A phenylalanine sits in a loop at one end of this binding site, beside helices rich in tyrosine and a strand that offers backbone hydrogen bonds. The target is an N-acetylmuramoyl-L-alanine amidase domain-containing protein from Lactobacillaceae, and its partner is a 67-residue minibinder.

Target: MEYRYGKPEGVVVHETANYNDSISGEINYAMNHYNSAFVHSYVDDSRIINVANTDLKCWGSGGGGNARFVQFEQVEVHSADSFASEVNNAAYYTAYLLNKYGLGVQTEQNGSGTIWSHHNVSQNLVDTDHTDPDGYWTTNANSFFGTGYNMATFTELVEYYYVQF

Starting binder: MKNLKKKDSKKVKLKDILKFFYSKEQQKEVLSNLSDDEEIEIPIIEIDEDLDPEEIKELLEEIDKEK

This is the structural model for those sequences.
Amino acid sequence: MEYRYGKPEGVVVHETANYNDSISGEINYAMNHYNSAFVHSYVDDSRIINVANTDLKCWGSGGGGNARFVQFEQVEVHSADSFASEVNNAAYYTAYLLNKYGLGVQTEQNGSGTIWSHHNVSQNLVDTDHTDPDGYWTTNANSFFGTGYNMATFTELVEYYYVQF
Amino acid sequence: MKNLKKKDSKKVKLKDILKFFYSKEQQKEVLSNLSDDEEIEIPIIEIDEDLDPEEIKELLEEIDKEK
Repeated sequence: MEYRYGKPEGVVVHETANYNDSISGEINYAMNHYNSAFVHSYVDDSRIINVANTDLKCWGSGGGGNARFVQFEQVEVHSADSFASEVNNAAYYTAYLLNKYGLGVQTEQNGSGTIWSHHNVSQNLVDTDHTDPDGYWTTNANSFFGTGYNMATFTELVEYYYVQF
Repeated sequence: MKNLKKKDSKKVKLKDILKFFYSKEQQKEVLSNLSDDEEIEIPIIEIDEDLDPEEIKELLEEIDKEK
């Protein structure tokens, strides 16, 4: 299935909400349930694994999001170093995708942008109640580093990599 | 034999990554203990779309061994 305009318009960042899980476990589940929901890629603290062709849409965030965006999941990790590595990998992959499709770097605002969270999609494109990855990022950044982490800070890291392509 | 395709890989300095996450107060100590040259690799791995379920299972077992 093609995107609404033949190519993606941005990227959606998810997280799995599975505390005791692994990237291989998530991929195995997705492969057995792909008719219900799936994303293009999975990210953990050491790898970015692409499981579906990003030139074609997936079923990760509802019709409006699926028609527009490459989507990936962050697997939940449990240490400061793993969390930093995972978010870093997610930001690099986001920059990689934006460069691949000739898109700019712009956090979602008022229904526009190239970098969306699943929470942004729920609020602005599909009337659902998903909030990821907000809580996962905020809780872990506070716990591990005494800081905040959100879409604005994520976008700064995406920009850091984007300018290096 | 089916392969993971390494589509792309990025090497980054560990200090550059950690400065995005630690507070300024923490950075003075944490970063001073790291080598300027220490790097990590960020591989992007593609799974072949033509793999059957058993091939995918074998691949996932291989992925688990490389962590």

All structures and binding outcomes here are computed rather than measured. Each variant is compared with the baseline, the best design so far.

## Variant 1: Loop tyrosine

Problem: What does Y22→R do in a binder loop?

Solution: It is predicted to be harmful. Y22 rests against the target's loop phenylalanine, F145, whereas the arginine variant cannot be placed reliably. A charged chain probably substitutes poorly for ring-to-ring packing.

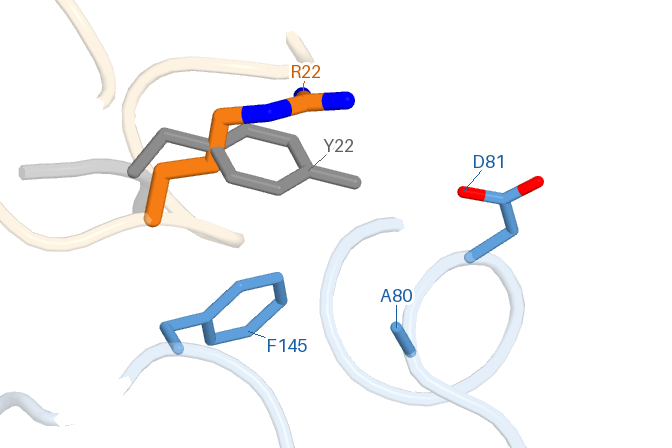
Y22→R overlaid on the earlier pose, with the old side chain gray, the new one orange and target A80, D81 and F145 blue. Throughout, dashed lines are the polar contacts of just the one model drawn; the text goes by what most predictions agree on, which may be fewer bonds.

## Variant 2: A longer acid

Problem: Does D64→E in the binder's third helix matter?

Solution: It is predicted to be harmless, and the baseline stays. Either acid hydrogen-bonds to target S24, with glutamate adding some packing. Elsewhere, a backbone bond to target N50 appears while one to R47 disappears.

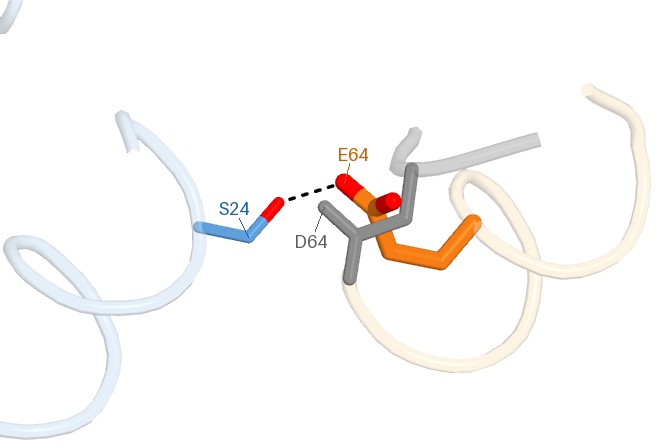
D64→E beside target S24.

## Variant 3: Two leucines

Problem: How does I17→L + E49→L fare?

Solution: It is a poorer predicted binder. In the baseline, first-helix I17 meets target N88 and loop residue E49 meets target N53. The variant has no trustworthy placement, and either the altered branching or the lost charge could be responsible.

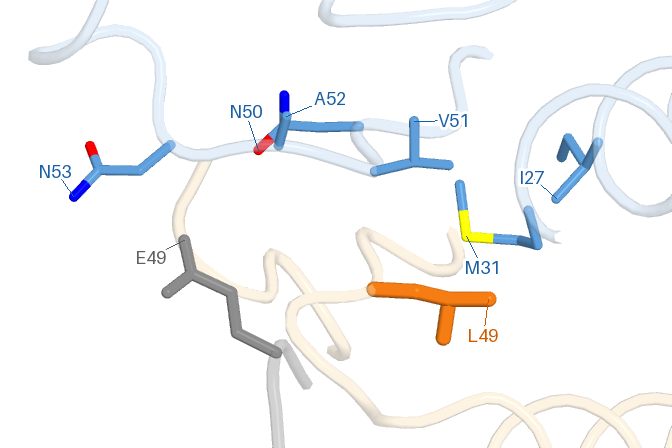
E49→L overlaid on the earlier pose, near target N50, V51 and N53.

## Variant 4: Amide to amine

Problem: What follows from Q26→K in the second helix?

Solution: It is predicted to be tolerated, but is not kept. Glutamine hydrogen-bonds to the backbone of target F145, which lysine only grazes, so that bond alone seems dispensable.

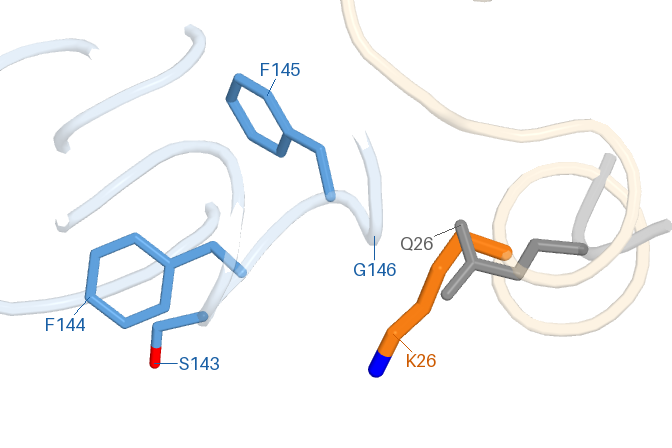
Q26→K near target F144, F145 and G146.

## Variant 5: Two rings

Problem: What about F20→K + Y22→G?

Solution: This variant is less likely to bind, by the model. First-helix F20 lies against target L157 and Y160, and Y22 against F145; without them, the binder's position becomes uncertain. Lost aromatic packing is a plausible cause, though the two effects cannot be separated.

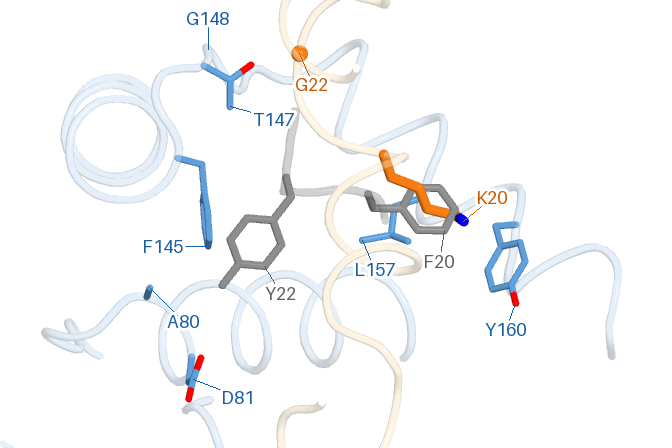
F20→K + Y22→G with target F145, L157 and Y160.

## Variant 6: A hydroxyl group

Problem: How does the third helix respond to I63→T?

Solution: The substitution is predicted to be harmless, leaving the baseline in place. Threonine still leans on target R47 but loses the backbone hydrogen bond to it. New packing between binder I45 and that arginine may compensate, although binder K7 also nears the like-charged target K100.

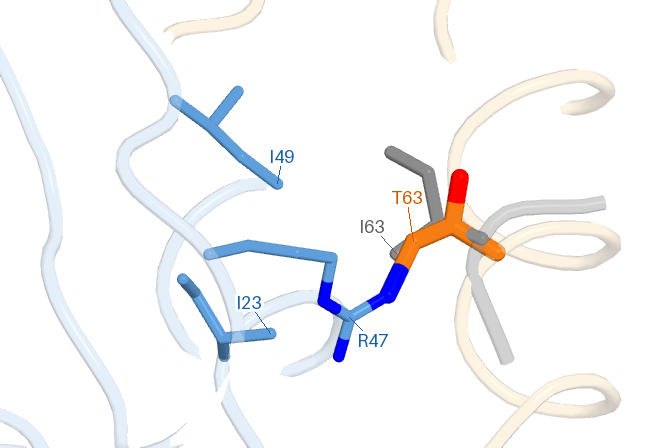
I63→T among target I23, R47 and I49.

## Variant 7: Leucine to lysine

Problem: What does L14→K do in the first helix?

Solution: It is predicted to be helpful and becomes the baseline. Neither residue holds a steady target contact in this comparison, so the contacts do not explain the gain.

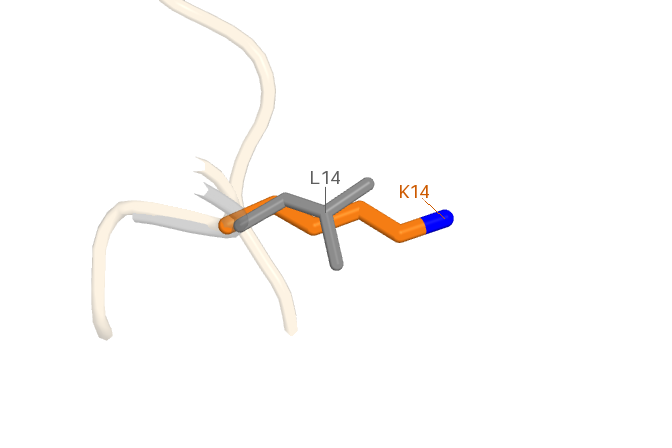
L14→K, with no target residue near enough to draw.

## Variant 8: Strand neighbours

Problem: How does I45→R + E46→D affect the second strand?

Solution: The pair is predicted to be severely damaging. Before, I45 skims target I48 and N50, and E46 skims N50. Afterwards, R45 bonds to the backbone of target D45 and presses on S46, I48 and N89, while binder D46 brushes I48. The binder shifts, and its I42 leaves target Y92 and Y161. The new contacts apparently cannot repay that displacement.

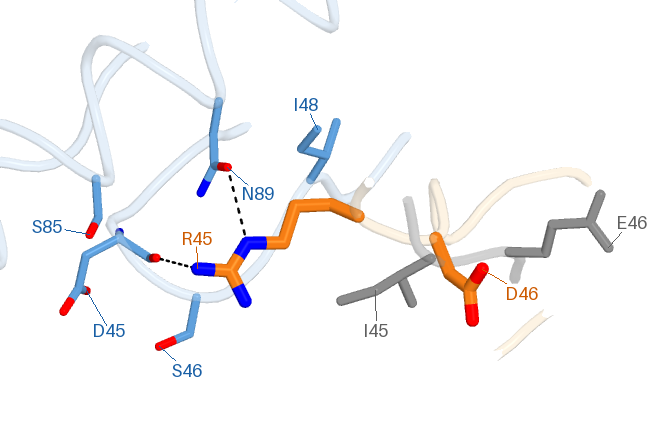
I45→R + E46→D near target D45, S46, I48 and N89, with the old binder overlaid on the new pose.

## Variant 9: Near the tail

Problem: Does I63→L + K67→Q change anything?

Solution: The pair is predicted to be tolerated, without replacing the baseline. Leucine only brushes target R47 and I49, where isoleucine packs against R47. The previously unengaged last residue gains a hydrogen bond to target S46, so the effects may cancel.

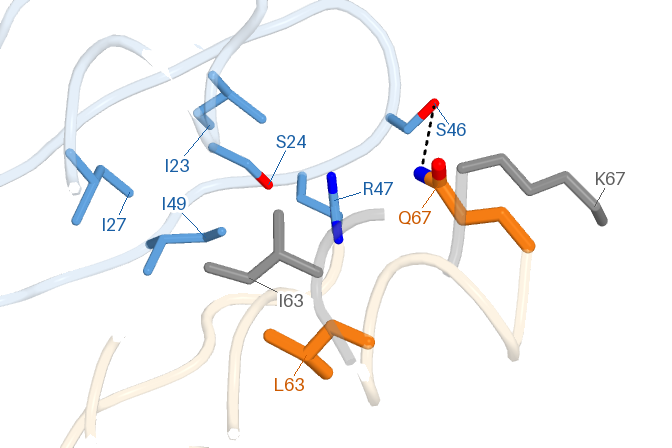
I63→L + K67→Q with target S46, R47 and I49.

## Variant 10: The last residue

Problem: And K67→R alone?

Solution: It is predicted to be harmless, and is not retained. Arginine hydrogen-bonds to target S22, whereas lysine has no steady partner. A bond from a presumably mobile chain end may be worth little.

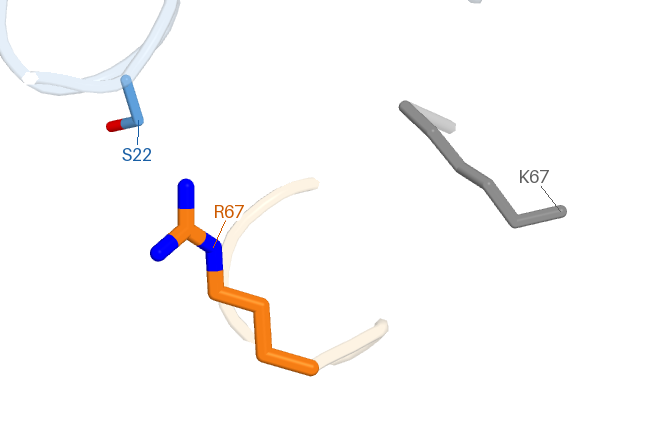
K67→R beside target S22, with the old binder overlaid on the new pose.

## Variant 11: One carbon

Problem: What does I42→V do in the second strand?

Solution: It gives a far poorer predicted binder. Isoleucine nestles against target Y92 and Y161, while valine merely grazes N88. The binder shifts, bringing its I47 onto target I48, Y93 and Y96. Isoleucine's extra reach probably helps seat the strand against Y92 and Y161.

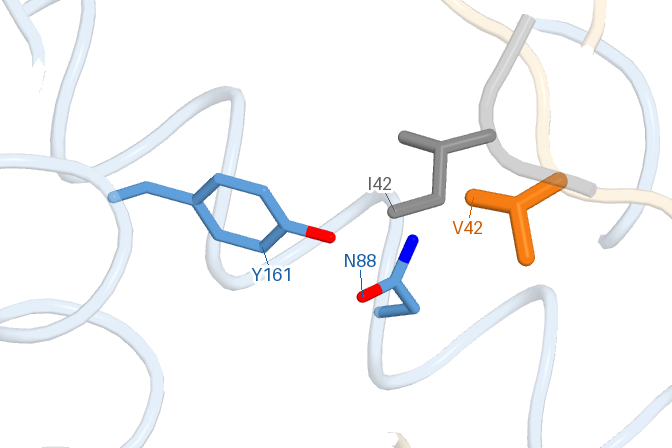
I42→V near target N88 and Y161, with the old binder overlaid on the new pose.

## Variant 12: Two helices

Problem: What is the effect of F21→R + Q26→M?

Solution: The design is much less likely to bind, by the model. First-helix F21 sits among target A84, V87, F145 and Y149, while Q26 here only brushes F145. No dependable arrangement emerges for the variant. Charge in that hydrophobic pocket is the likelier cause, but neither substitution is tested alone.

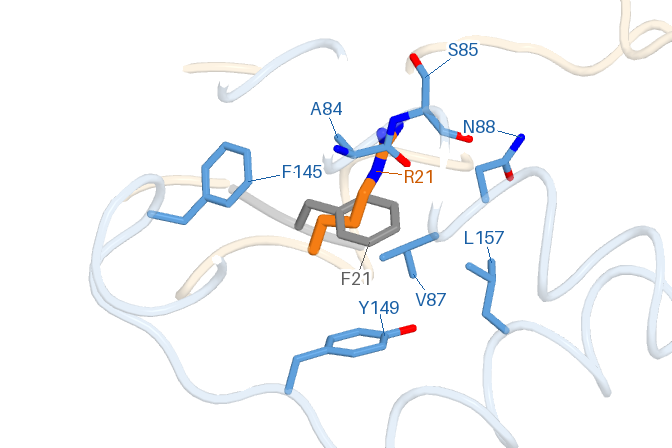
F21→R among target A84, V87, F145 and Y149.

## Variant 13: A strand proline

Problem: How does P43→R fare in the second strand?

Solution: It is predicted to be advantageous and is carried forward. Proline rests on target S46 and R47. Arginine keeps the R47 packing, hydrogen-bonds to the S46 backbone and pairs its own backbone with target I48. Proline lacks an amide hydrogen, so improved strand pairing may outweigh placing two positive charges together.

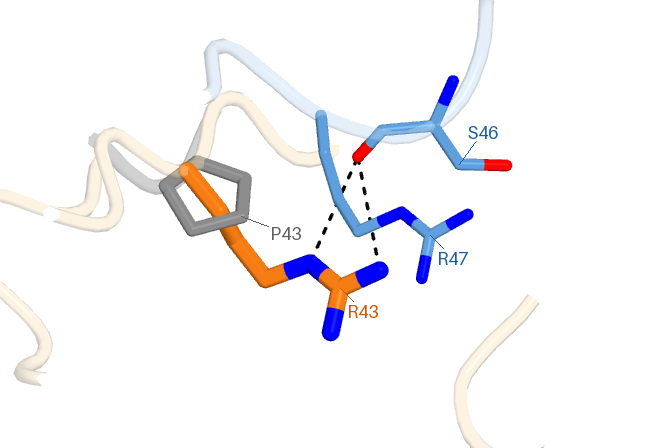
P43→R beside target S46 and R47.

## Variant 14: Strand and helix

Problem: What comes of I40→L + E66→S?

Solution: This is a better predicted binder and the new baseline. In the second strand, L40 keeps the contact with target S85 and adds N88. In the third helix, S66 hydrogen-bonds to target R47, which glutamate scarcely reaches. Either the wider packing or the new bond could account for the gain.

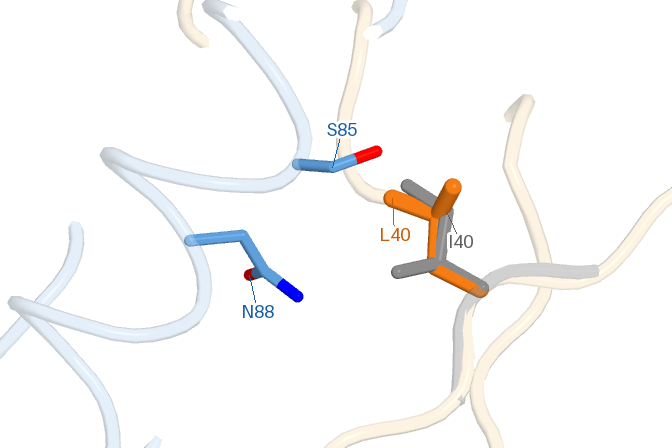
I40→L beside target S85 and N88.

## Variant 15: A helix proline

Problem: Does P53→A matter in the third helix?

Solution: It is predicted to be tolerated, and the baseline is unchanged. Neither residue engages the target steadily, which fits the neutral result.

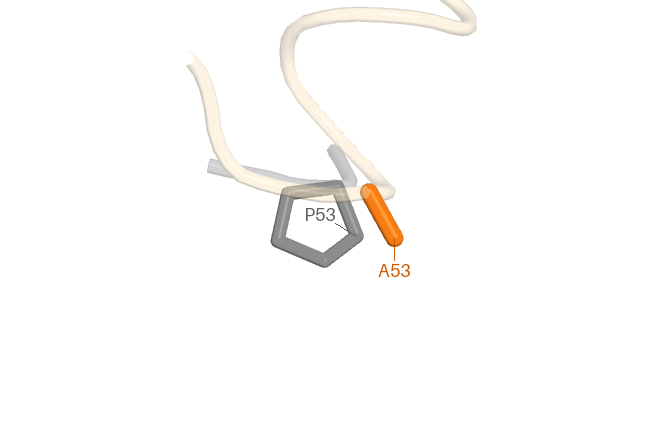
P53→A, with no target residue within drawing range.

## Variant 16: Moving a branch

Problem: What does I63→L do by itself?

Solution: It is predicted to be harmful. In this baseline I63 fits against target S24, I27 and I49; leucine loses that packing and keeps only the backbone bond to R47. Its earlier tolerance may reflect the accompanying K67→Q, or a baseline with less packing to lose.

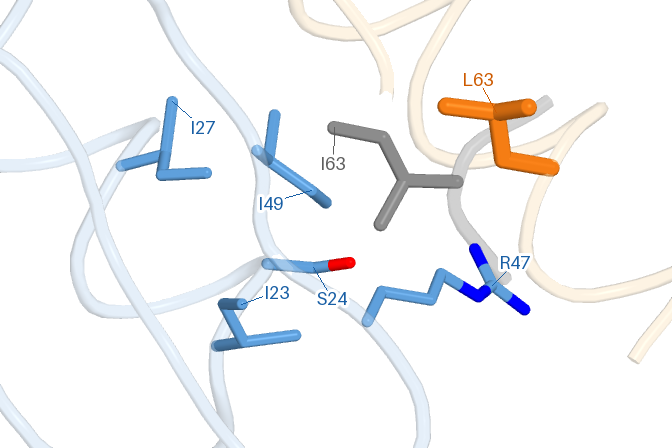
I63→L among target S24, I27, R47 and I49.

## Variant 17: Amide to acid

Problem: How does Q26→E compare with the baseline?

Solution: It is predicted to be damaging. Glutamate loses the hydrogen bond to the target's F145 backbone and makes only glancing contact. Lysine loses that bond without penalty, so the trouble may be negative charge near backbone carbonyls.

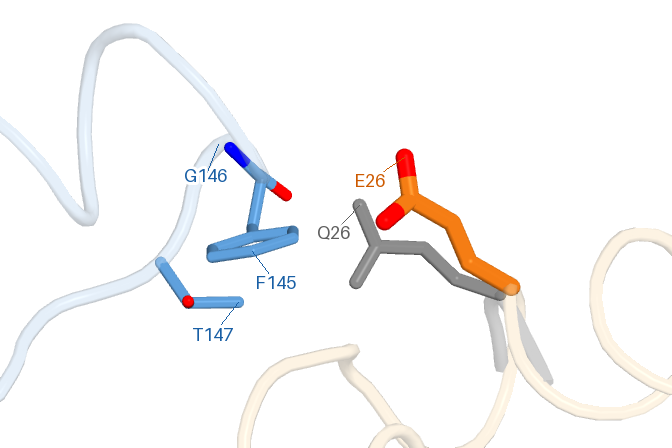
Q26→E near target F145, G146 and T147.

## What the target wants

The best design carries L14→K + I40→L + P43→R + E66→S and is a far better predicted binder than the start. Its confidently modelled interface includes a salt bridge from binder K14 to target D81, a possible explanation for that substitution's benefit.

Final binder: MKNLKKKDSKKVKKKDILKFFYSKEQQKEVLSNLSDDEELEIRIIEIDEDLDPEEIKELLEEIDKSK

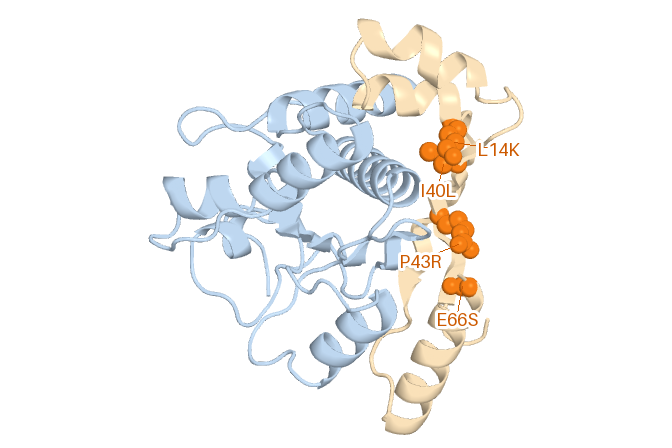
The final complex, with the target pale blue, the binder pale orange and the substituted side chains as orange spheres.

The predictions favor aromatic residues at binder positions 20 to 22, facing target F145, Y149, L157 and Y160, and isoleucine at 42 against target Y92 and Y161. They favor a strand whose residues 43, 45 and 47 pair with the backbone of target I48 and N50, with arginine preferred to proline at 43. Lysine suits binder position 14, isoleucine suits 63, and L40 with S66 is favored as a pair.

They argue against shortening binder residue 42, replacing the aromatic cluster with charged side chains, or putting glutamate at 26, and against the pairs I45→R + E46→D and I17→L + E49→L.